Editing a minibinder against a MarR family regulator

The target is a MarR family transcriptional regulator from Desulfobulbales.

Target sequence: MLLAILTNIDRFLKPFDLTREQLHLLRNLERQQGRTEREIGAATGKSSARTTRILDMLEKKNLIVRQENPEERRSQLVLLTVEGAELRNEMSRLLETLSP

Starting binder sequence: MSSYFDDAVREILAEIGDELSPRQIRNLQEVARSLDRRAERRGIPPEPFAADFLEAFRDLFKLLNQ

Folding the sequences together gives this model.
Amino acid sequence: MLLAILTNIDRFLKPFDLTREQLHLLRNLERQQGRTEREIGAATGKSSARTTRILDMLEKKNLIVRQENPEERRSQLVLLTVEGAELRNEMSRLLETLSP
Amino acid sequence: MSSYFDDAVREILAEIGDELSPRQIRNLQEVARSLDRRAERRGIPPEPFAADFLEAFRDLFKLLNQ
């Protein structure tokens, strides 16, 4: 049951060029309120190394940007791009359609 | 402008549209239009992706609504 759901989610994400892990991180990001990589890792339950790798992939796809953190100069804030926010919103609509 | 994802959604609605609320139908139609625009911007043929989308949506809907 769970394996069949995950497999079909992977097929469903293919037209969007996304993995499940990338979607999970995108859903925890916003366009206007930045979060540090530590905060994102804590919110998604992922190690710092895995979080950084997924964020690097999202940045290469132009779905996020990293900005200077005025509160802590040695860290960066992660925000969605316009394209990243559009994609997150599309996925939210699709997930709503699949649920009663 | 291509309409391959729109066509896929029309097939879904013909099959299970009476099981969906008006809001679910609107959401599905909006996403399909967005996917058609995305494919057009990227300059890639959307047909295999529209077929994958249709099959995956059908299978997920059955699994999640049993």
């Amino acid at each position: 049951m769970l394996l069949a759901i995950l497999t079909n989610i992977d097929r469903f994400l293919k037209p969007f060029d996304l993995t499940r892990e990338q979607l999970h991180l995108l859903r925890n990001l916003e366009r206007q309120q930045g979060r540090t990589e530590r905060e994102i890792g804590a919110a998604t339950g992922k190690s710092s190394a895995r979080t950084t790798r997924i964020l690097d992939m999202l940045e290469k796809k132009n779905l996020i940007v990293r900005q200077e953190n005025p509160e802590e100069r040695r860290s960066q804030l992660v925000l969605l791009t316009v394209e990243g926010a559009e994609l997150r919103n599309e996925m939210s609509r699709l997930l709503e359609t699949l649920s009663p | 402008m291509s309409s391959y994802f729109d066509d896929a959604v029309r097939e879904i609605l013909a099959e299970i549209g009476d099981e969906l609320s008006p809001r679910q139908i609107r959401n599905l139609q909006e996403v399909a239009r967005s996917l058609d625009r995305r494919a057009e911007r990227r300059g890639i043929p959307p047909e295999p992706f529209a077929a994958d989308f249709l099959e995956a949506f059908r299978d997920l809907f059955k699994l999640l609504n049993q």

All structures and outcomes here are computed predictions, and none has been checked by experiment.

The first trial, Q24K, ranks better than the starting design. In the binder's second helix, Gln24 lies against target Thr97 and hydrogen bonds to the backbone of Thr97 and Ser99. Lysine keeps the packing and the Ser99 bond. Its positive charge may suit the nearby end of a target helix, where backbone carbonyls are exposed. This variant becomes the working design.

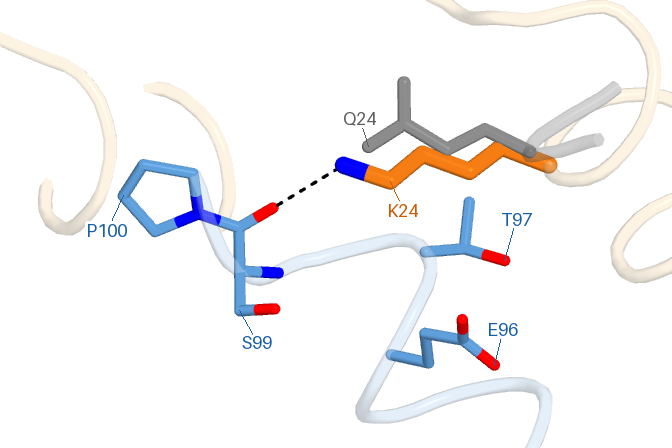
Q24K near target Thr97 and Ser99, with the old side chain gray, the new one orange and target residues blue. Throughout, dashed lines are the polar contacts of just the one model drawn; a bond that most other predictions lack is treated as absent in the text.

L63R leaves the ranking about where it was. Leu63, in the binder's third helix, touches target Ala4 and Ile5. Arginine retains only Ile5, perhaps using its hydrocarbon stem as a partial substitute for leucine. Leu63 stays.

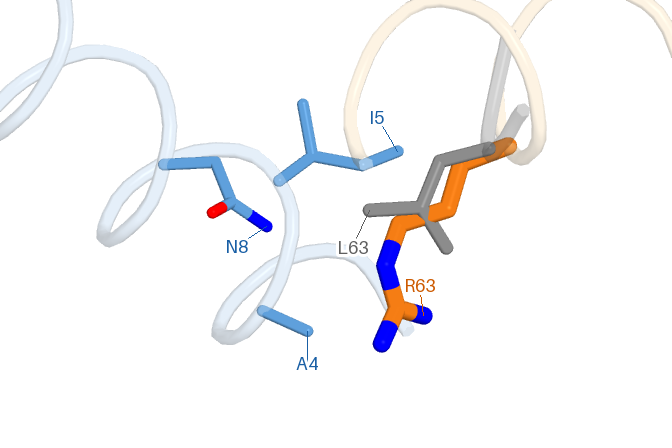
L63R beside target Ala4, Ile5 and Asn8.

With L35P, the modelled interface deteriorates. Leu35 packs against target Pro15 and Phe16, while proline reaches only Phe16. Proline also lacks a backbone amide hydrogen and probably disturbs the binder's second helix. The edit is dropped.

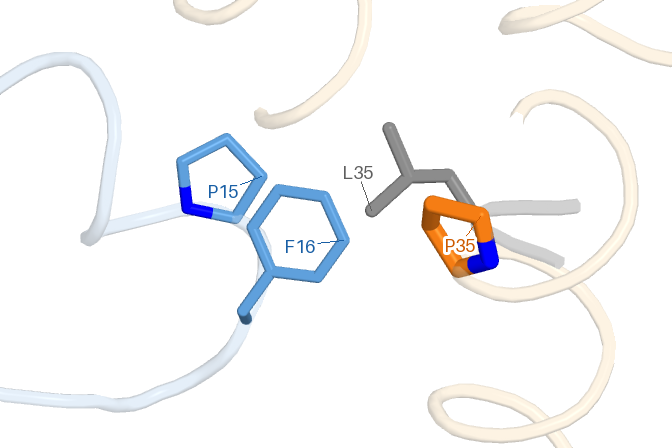
L35P beside target Pro15 and Phe16.

F57Y ranks better. Phe57, in the binder's third helix, rests on target Thr97 and Leu98. Tyrosine stays on Leu98, reaches Leu94, and hydrogen bonds to Thr97, including its backbone. The likely advantage is a hydroxyl that finds a polar partner while the ring remains in nonpolar surroundings. Tyr57 joins the working design.

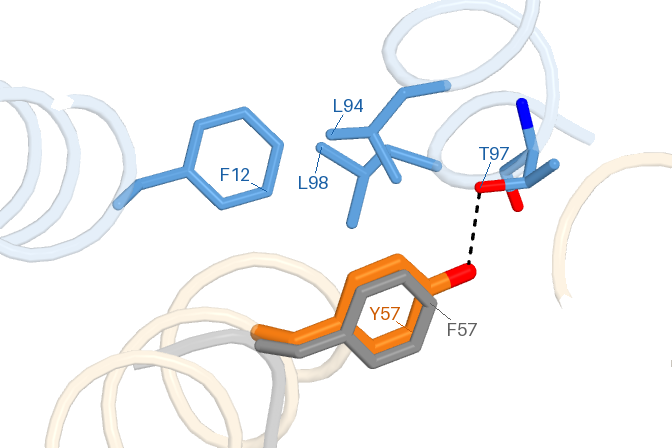
F57Y among target Phe12, Leu94, Thr97 and Leu98.

The modelled interface improves greatly with F49A+D59S, both in the third helix. Phe49 contacts target Lys14 and Pro15, whereas alanine touches only Pro15. Asp59 grazes target Asn8 and Arg11, and serine just Asn8. Elsewhere, binder Phe5 shifts from target Pro15 to Phe16, and binder Asn27 and Val31 engage target Arg93. Smaller side chains may let the helices settle differently, but neither edit can be credited alone. Both are carried forward.

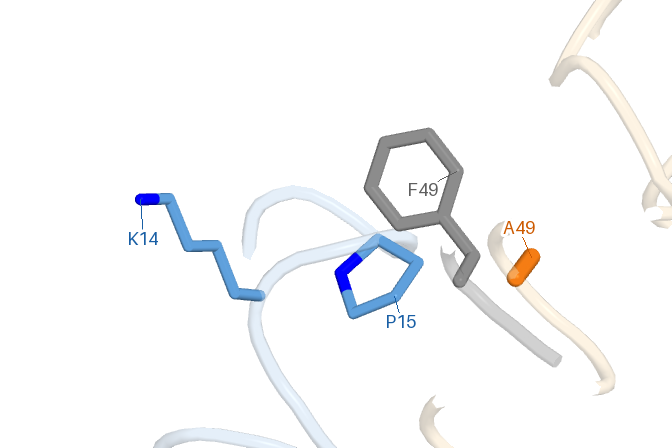
F49A beside target Lys14 and Pro15.

R38K ranks worse, despite conserving charge. From the second helix, Arg38 forms salt bridges with target Glu83 and Glu90 and packs on Phe16 and Leu87. Lysine merely brushes Glu90. The site appears to need arginine's reach and broad guanidinium group, so Arg38 is retained.

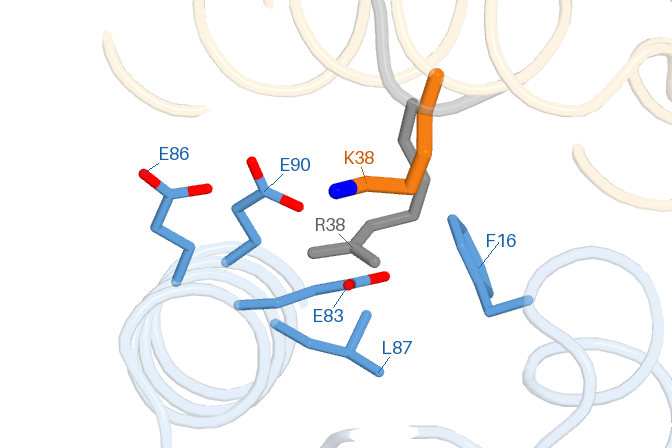
R38K near target Phe16, Glu83, Leu87 and Glu90.

Under L60E the modelled interface deteriorates. Leu60, in the third helix, nestles among target Ile5, Asn8, Ile9 and Leu98. Glutamate keeps Leu98, trades the isoleucines for Leu6 and Phe12, and hydrogen bonds to Asn8 and the nearby backbone. These bonds probably cannot repay the cost of placing a charge in such a hydrophobic site. Leu60 remains.

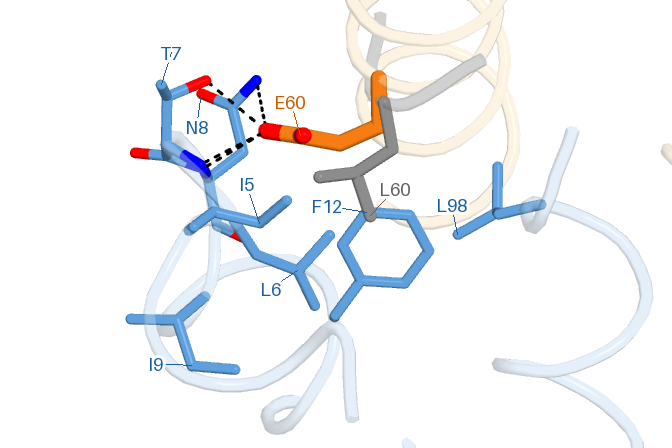
L60E among target Ile5, Asn8, Ile9, Phe12 and Leu98.

D52Q makes little difference to the ranking. Asp52, in the third helix, forms a salt bridge with target Arg11. Glutamine instead hydrogen bonds to that residue's backbone and touches Pro15, suggesting that another polar contact can replace the bridge. The working design keeps Asp52.

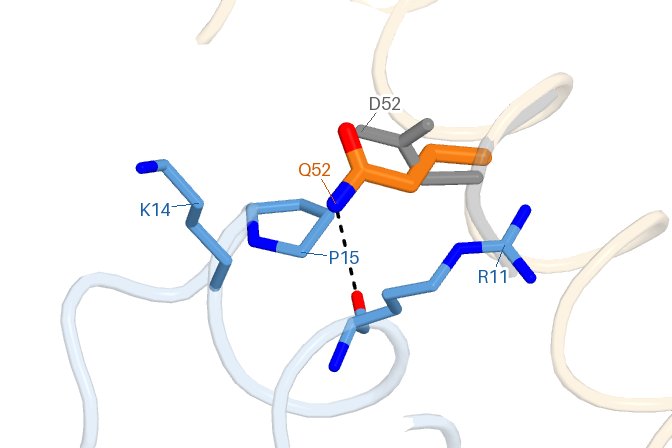
D52Q near target Arg11, Lys14 and Pro15.

E55F ranks worse and is set aside. Glu55, a helical turn further on, lies against target Arg11, as does the phenylalanine replacing it. An acid may suit this positive neighbor better than a ring, although the direct contacts do not explain the decline.

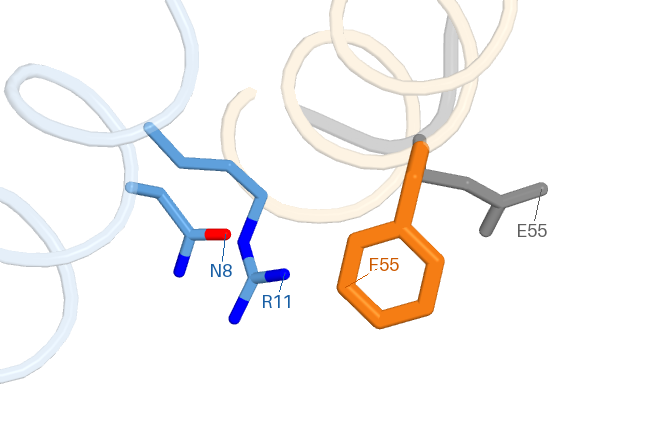
E55F beside target Asn8 and Arg11.

With E30D+R38E, the modelled interface deteriorates sharply. Binder Glu30 forms a salt bridge with target Arg93, which the shorter aspartate hardly reaches. Glutamate at 38 still touches target Phe16, but loses arginine's bridges and brings a like charge close to Glu90. Binder Arg41 also loses its bridge to target Glu83. Either edit could contribute, and neither is kept.

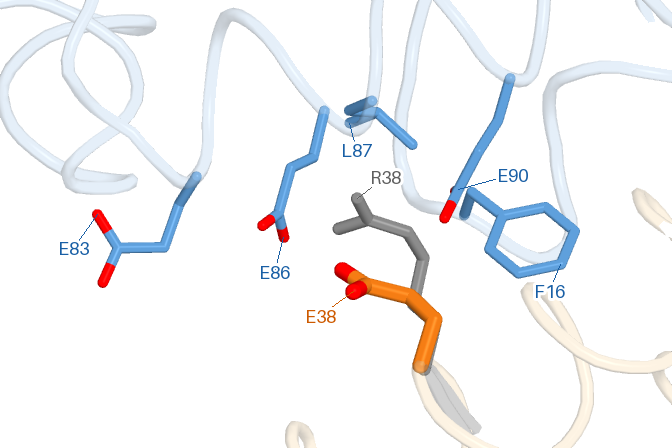
R38E near target Phe16, Glu83, Glu86 and Glu90.

E19Q+N65H ranks about level with the working design. Position 19, in the binder's first helix, has no lasting target contact with either side chain. Near the binder's C-terminus, histidine preserves Asn65's hydrogen bond to the backbone of target Leu98 and adds packing on Pro100. The pair brings no evident gain and is not adopted.

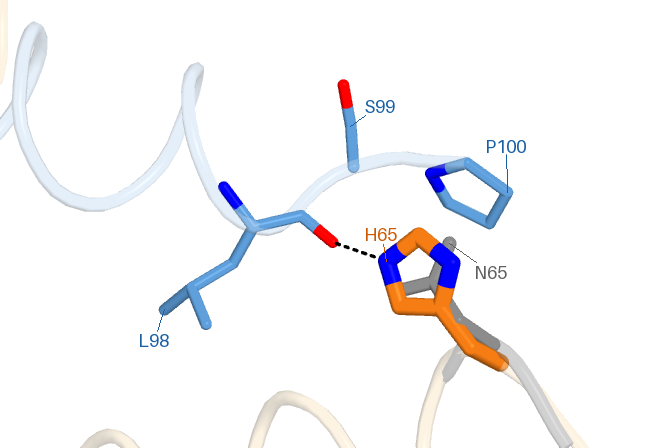
N65H beside target Leu98, Ser99 and Pro100.

L28K ranks far worse. Leu28, in the second helix, packs against target Thr97. With lysine, the binder cannot be placed reliably on the target, so its new contacts are unknown. Burying a charge where a nonpolar side chain sat is a plausible cause. Leu28 stays.

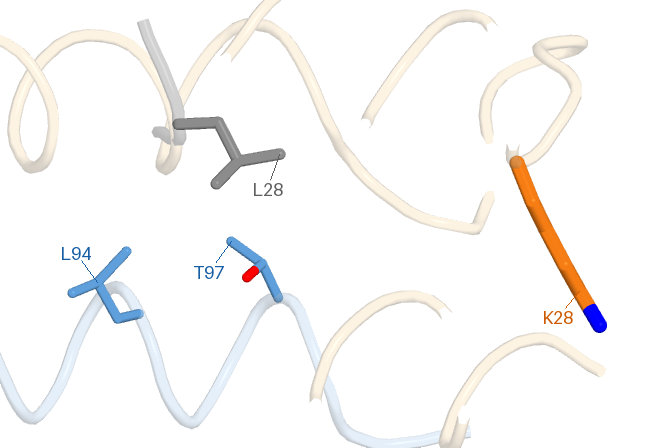
L28K overlaid on the earlier design's pose, near target Leu94 and Thr97.

The ranking hardly moves with R42Q. Late in the second helix, Arg42 hydrogen bonds to the backbone of target Lys61, while glutamine bonds to Glu83 instead. One polar contact seems to stand in for the other, and the working design is unchanged.

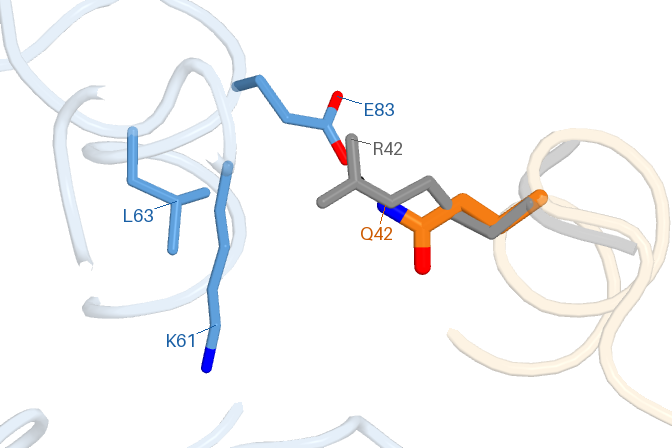
R42Q near target Lys61 and Glu83.

D52W makes the modelled interface deteriorate severely. Tryptophan spreads over target Arg11, Lys14 and Pro15 but gives up Asp52's salt bridge, and binder Asn27 loses its hydrogen bond to target Arg93. Since glutamine is tolerated without the bridge, the ring's bulk or nonpolar character is the likelier problem. The edit is discarded.

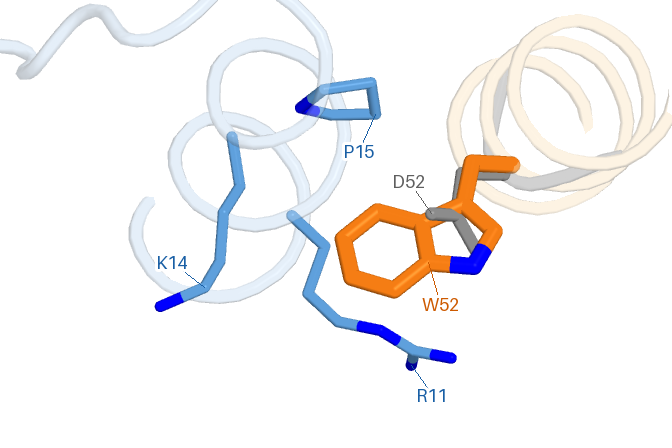
D52W against target Arg11, Lys14 and Pro15.

P48Q+N65H ranks worse. Histidine again keeps the bond to the backbone of target Leu98 and adds contact with Pro100. Neither proline nor glutamine at binder position 48 touches the target consistently, so contacts do not account for the result. Given the earlier neutral pair containing N65H, Pro48 may help shape the start of the third helix, but P48Q is not tested alone. Neither edit is retained.

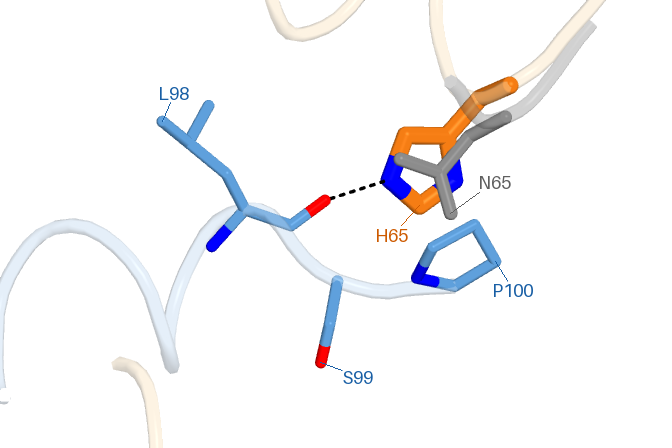
N65H near target Leu98, Ser99 and Pro100.

The modelled interface deteriorates with N27D+D52N. In the second helix, aspartate turns Asn27's hydrogen bond with target Arg93 into a salt bridge. Asparagine at 52 touches target Arg11 and Pro15 without aspartate's bridge, and binder Arg23 loses its bridge to target Glu96. The losses may outweigh the gain, though the two edits cannot be separated. Both are dropped.

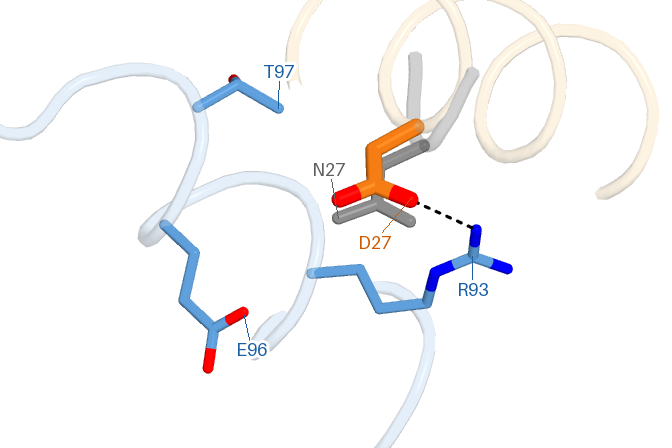
N27D near target Arg93, Glu96 and Thr97.

D52Y ranks worse and is not kept. Tyrosine lies on target Arg11 and Pro15 in place of Asp52's salt bridge, while binder Asn27 and Arg41 lose their links to target Arg93 and Glu83. As with tryptophan, a ring here may unsettle distant contacts.

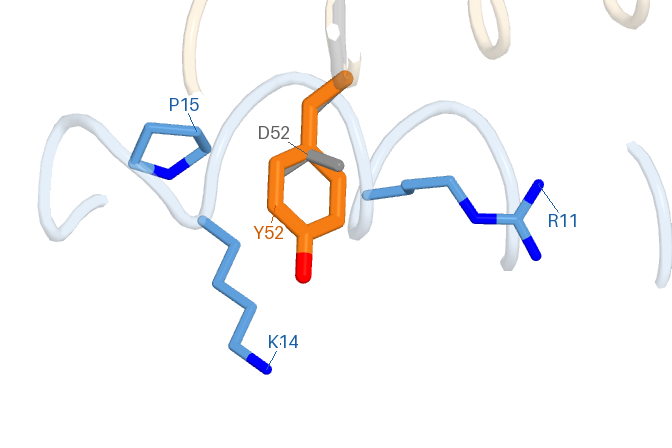
D52Y against target Arg11, Lys14 and Pro15.

D52F+Y57W ranks far worse. Phenylalanine at 52 loses the salt bridge and makes only glancing contact with target Arg11 and Pro15. Tryptophan at 57 preserves tyrosine's hydrogen bond to target Thr97 and packing on Leu98. The other aromatic edits cast suspicion on position 52, but the larger ring at 57 may also contribute. The pair is discarded.

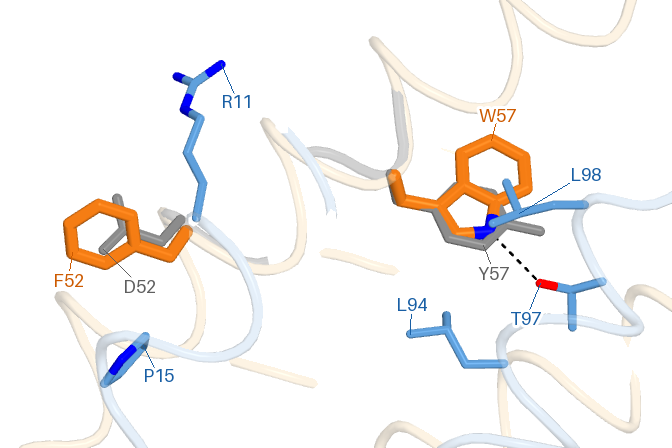
D52F+Y57W near target Arg11, Pro15, Thr97 and Leu98.

The best design is therefore Q24K+F49A+F57Y+D59S. It ranks far better than the start, and its interface is predicted with confidence.

Final binder sequence: MSSYFDDAVREILAEIGDELSPRKIRNLQEVARSLDRRAERRGIPPEPAAADFLEAYRSLFKLLNQ

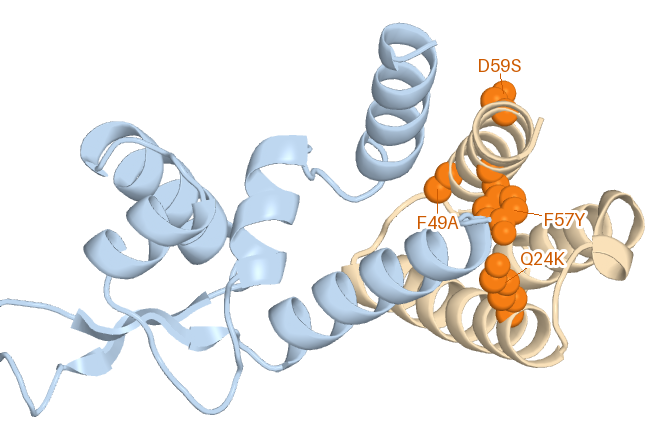
The final complex, with the target pale blue, the binder pale orange and side chains that differ from the start as orange spheres.

Against this target, the predictions favor a nonpolar center with well-matched polar contacts around it. Binder Leu60 covers target Ile5, Ile9 and Leu98, Leu28 meets Thr97, and Leu35 meets Phe16. The unedited binder Phe53 adds packing on target Phe12 and Leu94. Near target Thr97 and Ser99, the favored side chains both pack and hydrogen bond: tyrosine at 57 and lysine at 24. Alanine at 49 and serine at 59 are favored as a pair.

Among charged contacts, the predictions favor arginine at 38 for target Glu83 and Glu90, and support keeping Glu30 opposite target Arg93. Beside target Arg11, they prefer aspartate or glutamine at 52 and glutamate at 55. They disfavor lysine at 28, glutamate at 60, proline at 35, lysine or an acid at 38, and aromatic rings at 52 or 55.